Interviewer: The target is an HTH tetR-type domain-containing protein from Actinomycetes.

Target sequence: MATEEAGGRVTQEPVTVWGRPERGARGPAAAHSRAELTAVAVELADREGLSAVTMRQVAKALGTGQASLYRYVSGFEDLLDLMSDAVTAEVALDVPLEDDPVEDLVALAVRTKAVQLRHPWLLDVPPEPLRLGPRGLDYLEYALRAMAPARLPGRTRMEAVALMNALVAQLARAELQAGRAHTHRQAAQAAYLSEAAAQGQRPALAAAMADHAEASPAEEPQALFERTMRRVLTGLLSPGPSR

Starting design, a nanobody: QVQLQESGGGLVQAGGSLRLSCAASERELMLRPIGWFRQGPGKEREFAAAIGYLGLNIYYADSVKGRFTISRDNDKNTVYLQMNSLKPDDTAVYYCAATKYYGLYEYYDESEYDYWGQGTQVTVSS

The predicted pose of the binder on its target:
Amino acid sequence: MATEEAGGRVTQEPVTVWGRPERGARGPAAAHSRAELTAVAVELADREGLSAVTMRQVAKALGTGQASLYRYVSGFEDLLDLMSDAVTAEVALDVPLEDDPVEDLVALAVRTKAVQLRHPWLLDVPPEPLRLGPRGLDYLEYALRAMAPARLPGRTRMEAVALMNALVAQLARAELQAGRAHTHRQAAQAAYLSEAAAQGQRPALAAAMADHAEASPAEEPQALFERTMRRVLTGLLSPGPSR
Amino acid sequence: QVQLQESGGGLVQAGGSLRLSCAASERELMLRPIGWFRQGPGKEREFAAAIGYLGLNIYYADSVKGRFTISRDNDKNTVYLQMNSLKPDDTAVYYCAATKYYGLYEYYDESEYDYWGQGTQVTVSS
Repeated sequence: MATEEAGGRVTQEPVTVWGRPERGARGPAAAHSRAELTAVAVELADREGLSAVTMRQVAKALGTGQASLYRYVSGFEDLLDLMSDAVTAEVALDVPLEDDPVEDLVALAVRTKAVQLRHPWLLDVPPEPLRLGPRGLDYLEYALRAMAPARLPGRTRMEAVALMNALVAQLARAELQAGRAHTHRQAAQAAYLSEAAAQGQRPALAAAMADHAEASPAEEPQALFERTMRRVLTGLLSPGPSR
Repeated sequence: QVQLQESGGGLVQAGGSLRLSCAASERELMLRPIGWFRQGPGKEREFAAAIGYLGLNIYYADSVKGRFTISRDNDKNTVYLQMNSLKPDDTAVYYCAATKYYGLYEYYDESEYDYWGQGTQVTVSS
């Protein structure tokens, strides 16, 4: 069945890049590969951000025409899938599990954050609940095995992984913003928050801000991340209140 | 089974030049950034140069900057280290290495490289 839209775009194909064979990429006519397209796209994204990654820019970097790329991918979403899976593979999964679900998942979360900080564009990829390729499935399998001692239902373990990764992404984003963000807008927002807290209408906010100002400034971002992840994962892996 | 292999080492007089090559039996390994490291007599192994797949990200150690040039030919799946104005202090075993990551990050750090060649000896006589 032809699934190509009018005008030459590939659309409506139910098969993801992972379900479509890399045909022609191994024949005499093949000059490139999905692996090469992926390497080029990741390098462009690492250097210039995700917006620099287009079918045209990848073709240009390879010294080929855009049309030839469609031997390997059906469009930009396939390329995002390949890029995401390739960098997910950088998360070490050969670390032995220690029969402590919370600590095993904290360690996994630390390694996951490191990959996201190495590839900041990953945080700009549109979120999809099941953007999983082979390496993403290996990651998920590892995380589910780490939770086996907790004896939780499969759906609860799947939810815990999803929530863990959402939190990791948000904390990674906050860490990147803190390292770069010295804008007039942020200073103005801090001043507004400080003034609002001083008005007396929000005593819990005022108390929280007073505690923060008094707290030691010395906790390293990594220690804060691990403490936060440990607290959340402890809750997520606790048995529910029902019988 | 899959290995990087260096070639082009040898004996050269001070002021001379050599070109080292790095290749792999598996094309996929050469899709990664490649670094060159060296270990002189009685010294720790140290970073010399690194290059990304597109050749857009290129880095050198200060000790070789201006004298060494790293390049790659992706059609031949080979990375080169051109070493000019060689000094006796450049005497070392030179290793090429590939990262397990697609991008260069902490390119000077050996722990970022999972795949190593066996090394090639470069000896610079005075």

Nothing here was tested for binding: the structures and the effects of each change are all computed by a predictive model. Numbering is sequential along each chain. Does Y53N, in CDR2, give the target a stronger partner than the starting design?

Designer: No, a much weaker one is predicted. In the starting design, Y53 hydrogen-bonds to target E36, packs against E36 and V40, and makes a backbone hydrogen bond to E43. With N53, the model can't settle the residue in any definite place. Asparagine is polar but small and has no ring, so it probably can't cover V40 as tyrosine does. Y53 stays.

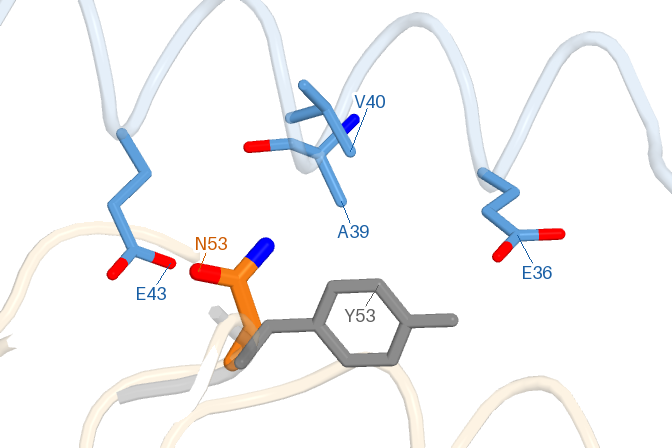
Y53N laid onto the earlier design's pose, with the old side chain in gray, the new one in orange and target residues E36, A39, V40 and E43 in blue. Only one of the repeated predictions is pictured each time, with dashes for its possible hydrogen bonds; the text follows the consensus of the predictions, so the two can differ.

Interviewer: If we introduce L54Y, one position along in CDR2, should we expect the binder to improve?

Designer: No, expect a steep decline, according to the predictions. L54 nestles among target V40, E43, L44 and A61, and its backbone hydrogen-bonds to E43. The model has no reliable placement for Y54. Leucine is compact and greasy, which suits V40, L44 and A61; tyrosine is larger and carries a polar hydroxyl, and that is a likely reason for the loss. L54 stays.

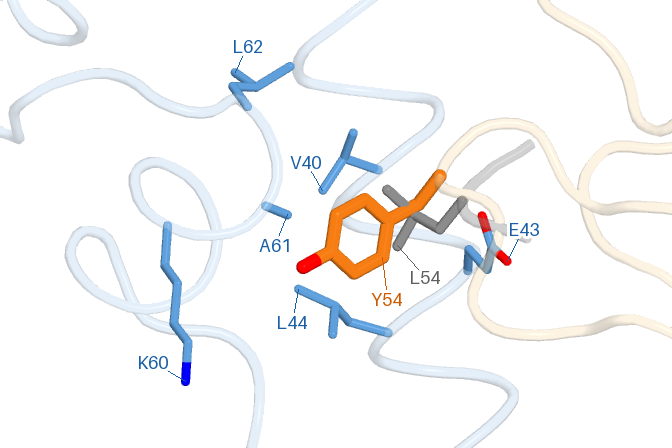
L54Y, with target residues V40, E43, L44, K60, A61 and L62.

Interviewer: Does G103D+Y105F, a pair of changes in CDR3, bring about stronger binding than that of the working design?

Designer: No, predicted binding weakens greatly. G103 only grazes target D46 and H119, while Y105 packs against R118. Neither replacement gets a trustworthy position. An aspartate at 103 would put a negative charge near D46, also negative, so repulsion is a plausible cause. But the two changes came together, and the loss can't be assigned to either. Both are dropped.

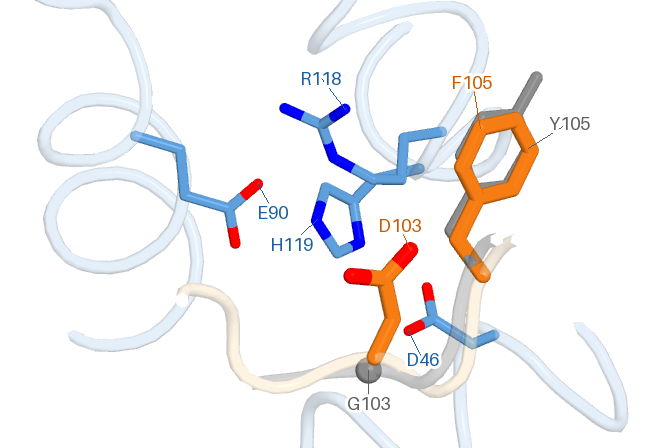
G103D+Y105F, with target residues D46, E90, R118 and H119.

Interviewer: Would R27T+L31I, both in CDR1, be considered an affinity-maturing change?

Designer: No, it is predicted to erode affinity, plainly though not as drastically as the variants so far. R27 forms a salt bridge with target E36, and L31 packs against A35 and E36. In the variant, neither T27 nor I31 is placed with confidence. Threonine has no charge to pair with E36, which may account for some of the loss. Isoleucine is close to leucine in size and greasiness, but its share can't be separated out. R27 and L31 stay.

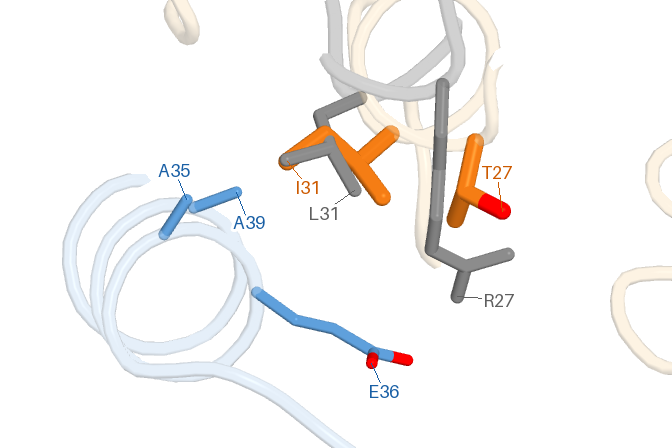
R27T+L31I, with target residues A35, E36 and A39.

Interviewer: Is G103K+Y105W, at the same two CDR3 positions as before, likely to hurt the interaction with the target?

Designer: No, it should actually help, by the model's estimate. Where G103 made only slight contact, K103 packs against target D46 and R118, and its side chain hydrogen-bonds to the backbone of R118. W105 still packs against R118, as Y105 did. Lysine's positive charge suits D46, which probably contributes, but the tryptophan arrived at the same time and may matter too. Both changes are carried forward, so the working design now has K103 and W105.

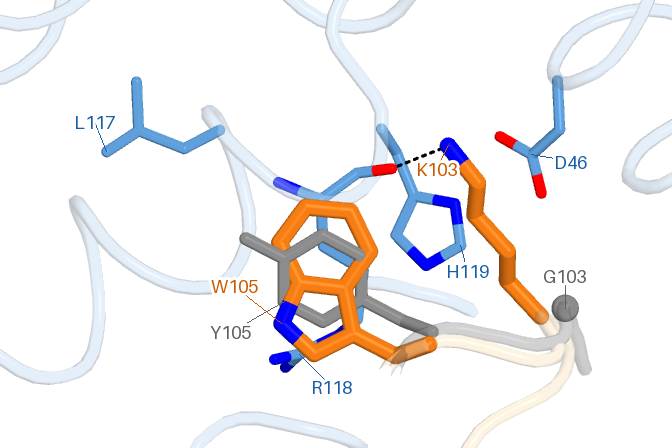
G103K+Y105W, with target residues D46, L117, R118 and H119.

Interviewer: Back in CDR2, does Y53H give the target a stronger partner than the working design?

Designer: No, a far weaker one is predicted. Y53 is still doing its three jobs: the hydrogen bond to target E36, the packing on E36 and V40, and the backbone hydrogen bond to E43. H53 has no dependable position. Histidine keeps an aromatic ring, but a smaller and more polar one, so it probably makes a poorer cover for V40. Y53 stays.

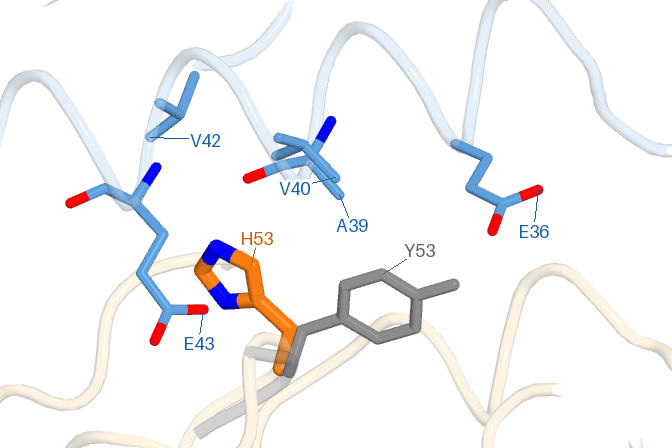
Y53H laid onto the earlier design's pose, with target residues E36, A39, V40, V42 and E43.

Interviewer: If we introduce N57T, at the far end of CDR2, should we expect the binder to improve?

Designer: Yes, improvement is expected from the predictions. The contacts at 57 itself don't explain it: N57 lightly touches target E43 and R47, and so does T57. What differs is nearby. L54 now packs on A61, and the backbone of L56 hydrogen-bonds to R47. The benefit may therefore be indirect, through a better-seated CDR2, though that is only an inference. T57 joins the working design.

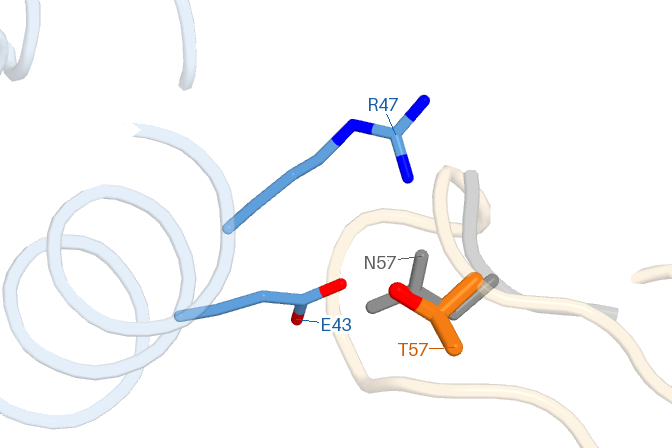
N57T, with target residues E43 and R47.

Interviewer: Does Y101G+W105L, in CDR3, bring about stronger binding than that of the working design?

Designer: No, binding is predicted to weaken severely. Y101 packs on target E90 and R118, and W105 also packs on R118. Neither G101 nor L105 is confidently placed. The pair removes two aromatic rings from around R118, and glycine has no side chain to offer in exchange, so lost contact surface is the likely reason. Which loss matters more can't be told from this variant. Y101 and W105 stay.

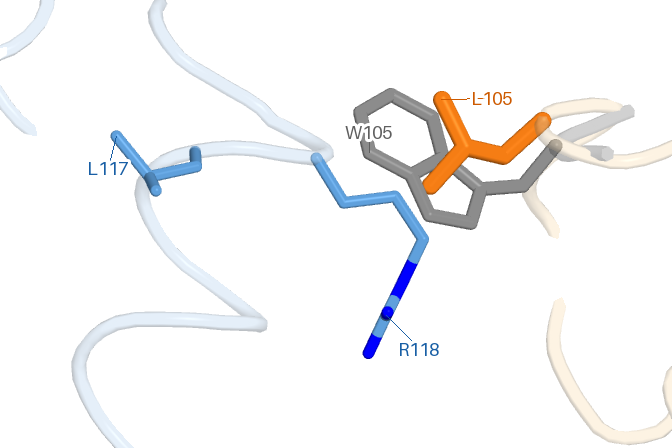
W105L, from the Y101G+W105L variant, laid onto the earlier design's pose, with target residues L117 and R118.

Interviewer: Would L56P, in CDR2, be considered an affinity-maturing change?

Designer: No, it is predicted to erode affinity badly. L56 packs on target R47 and hydrogen-bonds to it through its backbone. P56 has no position the model trusts. Proline's ring stiffens the backbone and limits its hydrogen bonding, a poor match for a position that relies partly on its backbone. L56 stays.

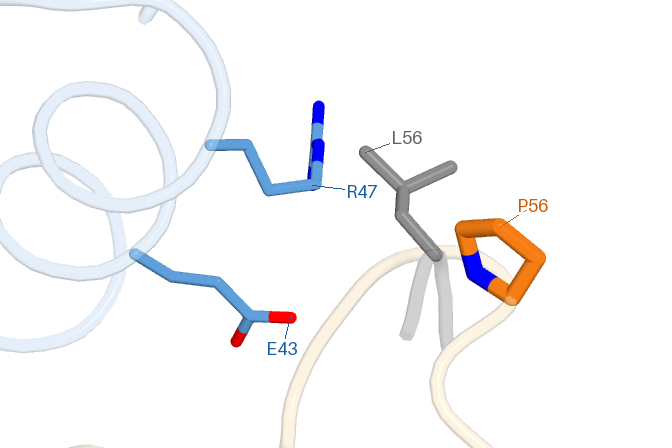
L56P, with target residues E43 and R47.

Interviewer: Is L31Q, in CDR1, likely to hurt the interaction with the target?

Designer: Yes, it likely hurts it, and by a wide margin in the predictions. L31 packs on target A35 and E36, whereas Q31 can't be located with any certainty. Glutamine is about as long as leucine but polar, so it is probably a worse neighbor for A35. L31 stays.

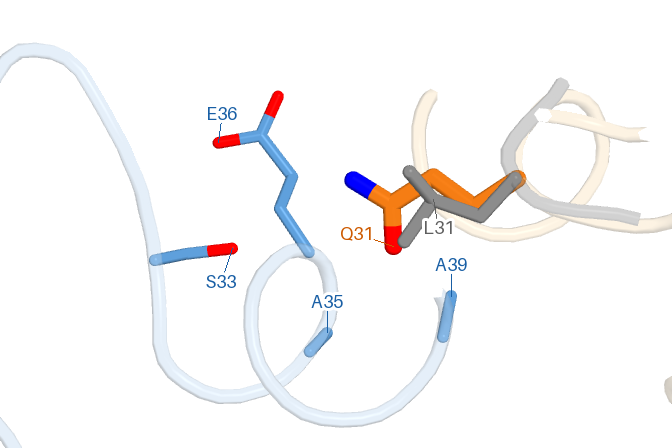
L31Q, with target residues S33, A35, E36 and A39.

Interviewer: Does Y53L give the target a stronger partner than the working design?

Designer: No, a much weaker one is predicted. This time the new residue does have a clear place. L53 packs on target A39 and V40 and keeps the backbone hydrogen bond to E43. What goes missing is the side chain's hydrogen bond to E36 and the packing there. Leucine is greasy enough for V40 but has no polar group for E36, which may be the cost. Y53 stays.

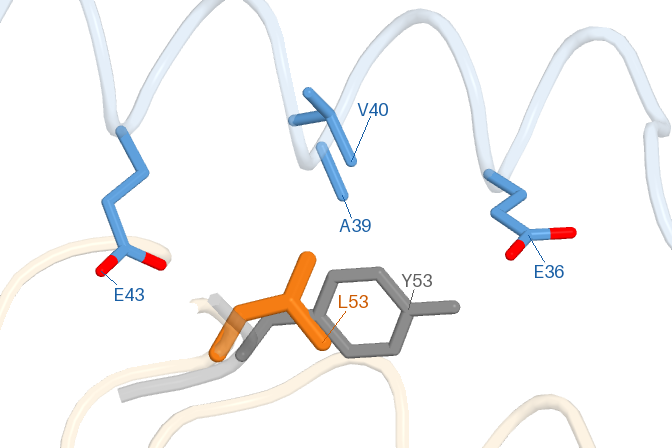
Y53L, with target residues E36, A39, V40 and E43.

Interviewer: If we introduce R27L+G52E, one change in CDR1 and one in CDR2, should we expect the binder to improve?

Designer: No, expect a sharp decline, on the model's reckoning. In the current working design, R27 isn't modelled in its salt bridge; it just brushes target A31. G52 comes only slightly into contact with E43. Neither L27 nor E52 is placed reliably. A glutamate at 52 would set one negative charge near another, E43, so repulsion is a reasonable suspicion, but the pair doesn't isolate it. R27 and G52 stay.

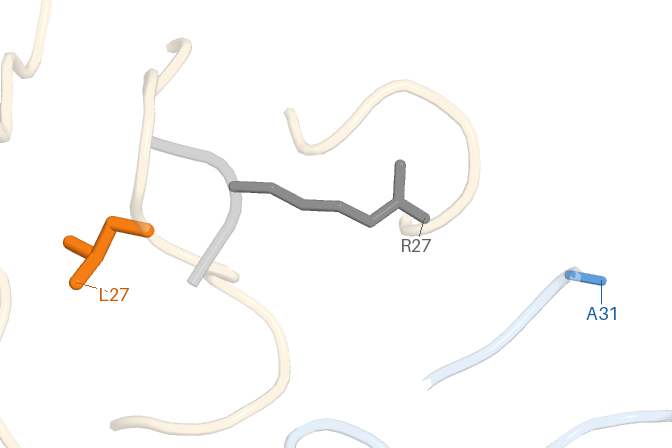
R27L, from the R27L+G52E variant, laid onto the earlier design's pose, with target residue A31.

Interviewer: Does Y101D, in CDR3, bring about stronger binding than that of the working design?

Designer: No, predicted binding weakens greatly. Y101 lies against target E90 and R118, and D101 finds no settled position. Aspartate might have paired with R118, but it is also negative like E90 and lacks tyrosine's broad ring. Those two drawbacks probably outweigh any attraction. Y101 stays.

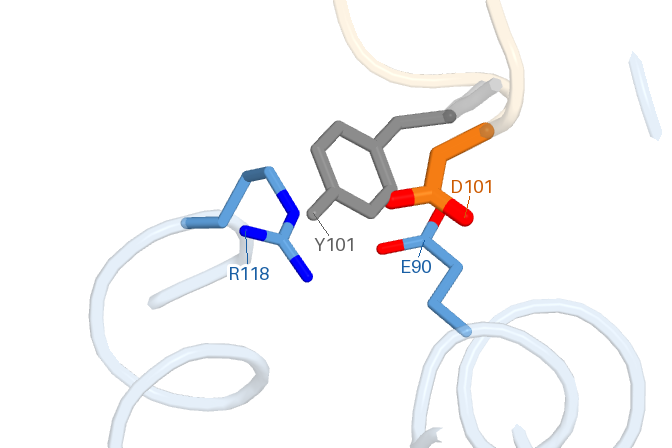
Y101D laid onto the earlier design's pose, with target residues E90 and R118.

Interviewer: Would L31M, in CDR1, be considered an affinity-maturing change?

Designer: No, it is predicted to erode affinity heavily, and the local contacts don't say why. M31 packs on target A35 and E36 just as L31 does. The one recorded loss is elsewhere, in CDR2, where L56 gives up its backbone hydrogen bond to R47. Whether that accounts for so large a drop is unclear. L31 stays.

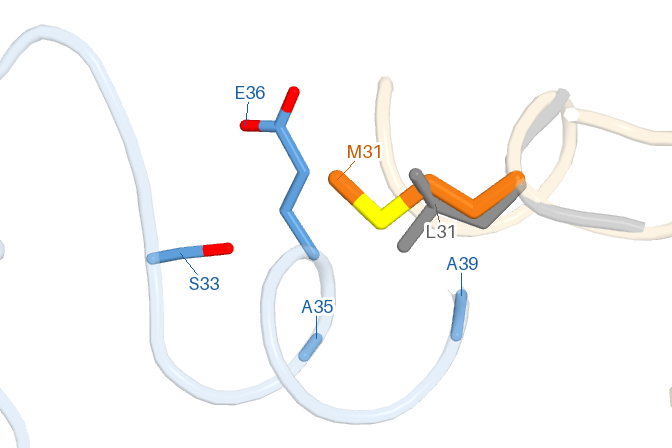
L31M, with target residues S33, A35, E36 and A39.

Interviewer: Is G52S, in CDR2, likely to hurt the interaction with the target?

Designer: No, it should actually help, the predictions say. G52 had only a slight touch on target E43; S52 hydrogen-bonds to it. L56 also gains, packing on E43 and adding a backbone hydrogen bond to it. Serine is small, uncharged and able to hydrogen-bond, which likely suits a spot beside a glutamate. S52 is carried forward into the working design.

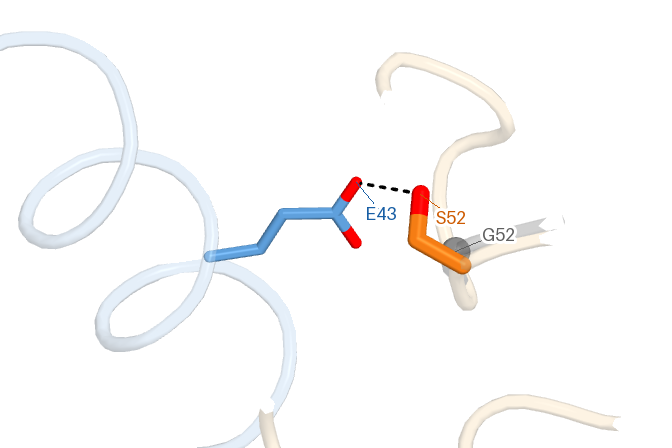
G52S, with target residue E43.

Interviewer: With S52 in place, does Y53L give the target a stronger partner than the working design?

Designer: No, an equivalent one is predicted. The exchange at 53 looks the same as before: the hydrogen bond to target E36 goes, packing shifts to A39 and V40, and the backbone hydrogen bond to E43 remains. L56 also loses its backbone hydrogen bond to E43. The contacts don't explain why the penalty is large in one background and negligible in this one. With no gain, Y53 stays.

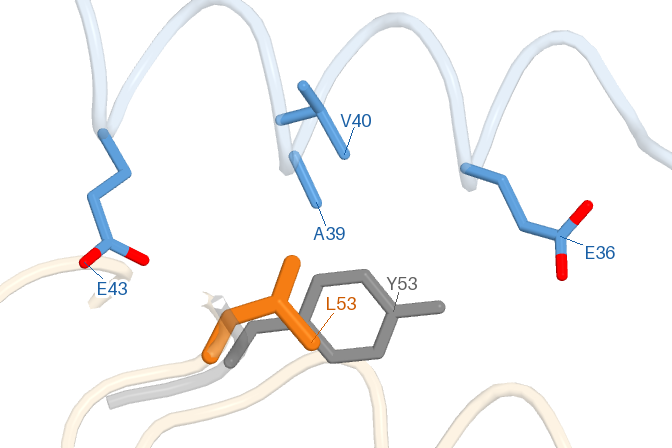
Y53L in the design carrying S52, with target residues E36, A39, V40 and E43.

Interviewer: If we introduce Y102D+K103R, in CDR3, should we expect the binder to improve?

Designer: No, expect a large decline, as modelled. Y102 packs on target A39, V42 and A86, with a backbone hydrogen bond to E90, while K103 serves D46 and R118. Neither replacement is placed with confidence. Arginine keeps the positive charge, whereas aspartate brings a negative one to a greasy patch, so D102 is the likelier culprit, though the pair can't prove it. Y102 and K103 stay.

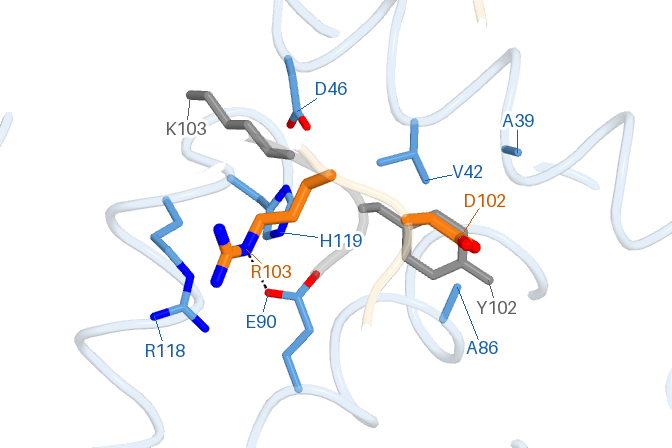
Y102D+K103R, with target residues A39, V42, D46, A86, E90, R118 and H119.

Interviewer: Which design is the overall best, and what does this target want from a binder?

Designer: The best is the starting design plus G52S, N57T, G103K and Y105W, predicted to be far better than the start.

Final design: QVQLQESGGGLVQAGGSLRLSCAASERELMLRPIGWFRQGPGKEREFAAAISYLGLTIYYADSVKGRFTISRDNDKNTVYLQMNSLKPDDTAVYYCAATKYYKLWEYYDESEYDYWGQGTQVTVSS

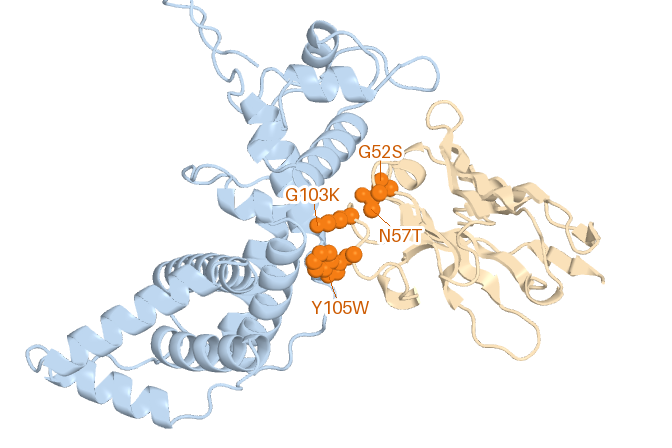
The whole final complex, with the target in pale blue, the binder in pale orange, and the side chains that differ from the start as orange spheres.

Designer: The predictions favor a greasy, well-filled center with polar or positive groups around it. In CDR2, keep leucine at 54 for V40, L44 and A61, and leucine rather than proline at 56. Tyrosine at 53 is the safest choice: asparagine and histidine fared badly, and leucine only broke even once S52 was present. Small serine at 52 suits E43, and threonine at 57 helps for reasons its own contacts don't show.

In CDR1, leucine at 31 beat both glutamine and methionine. Arginine at 27 can pair with E36, but it was only ever changed alongside another residue, so its worth is uncertain.

In CDR3, keep tyrosine at 101 for E90 and R118, and probably at 102 for A39, V42 and A86. Lysine at 103 and tryptophan at 105 are favored as a pair.

Above all, be wary of adding acids. This face of the target presents E36, E43, D46 and E90, and every variant that added an aspartate or glutamate was predicted to be far worse, though only Y101D tested one alone.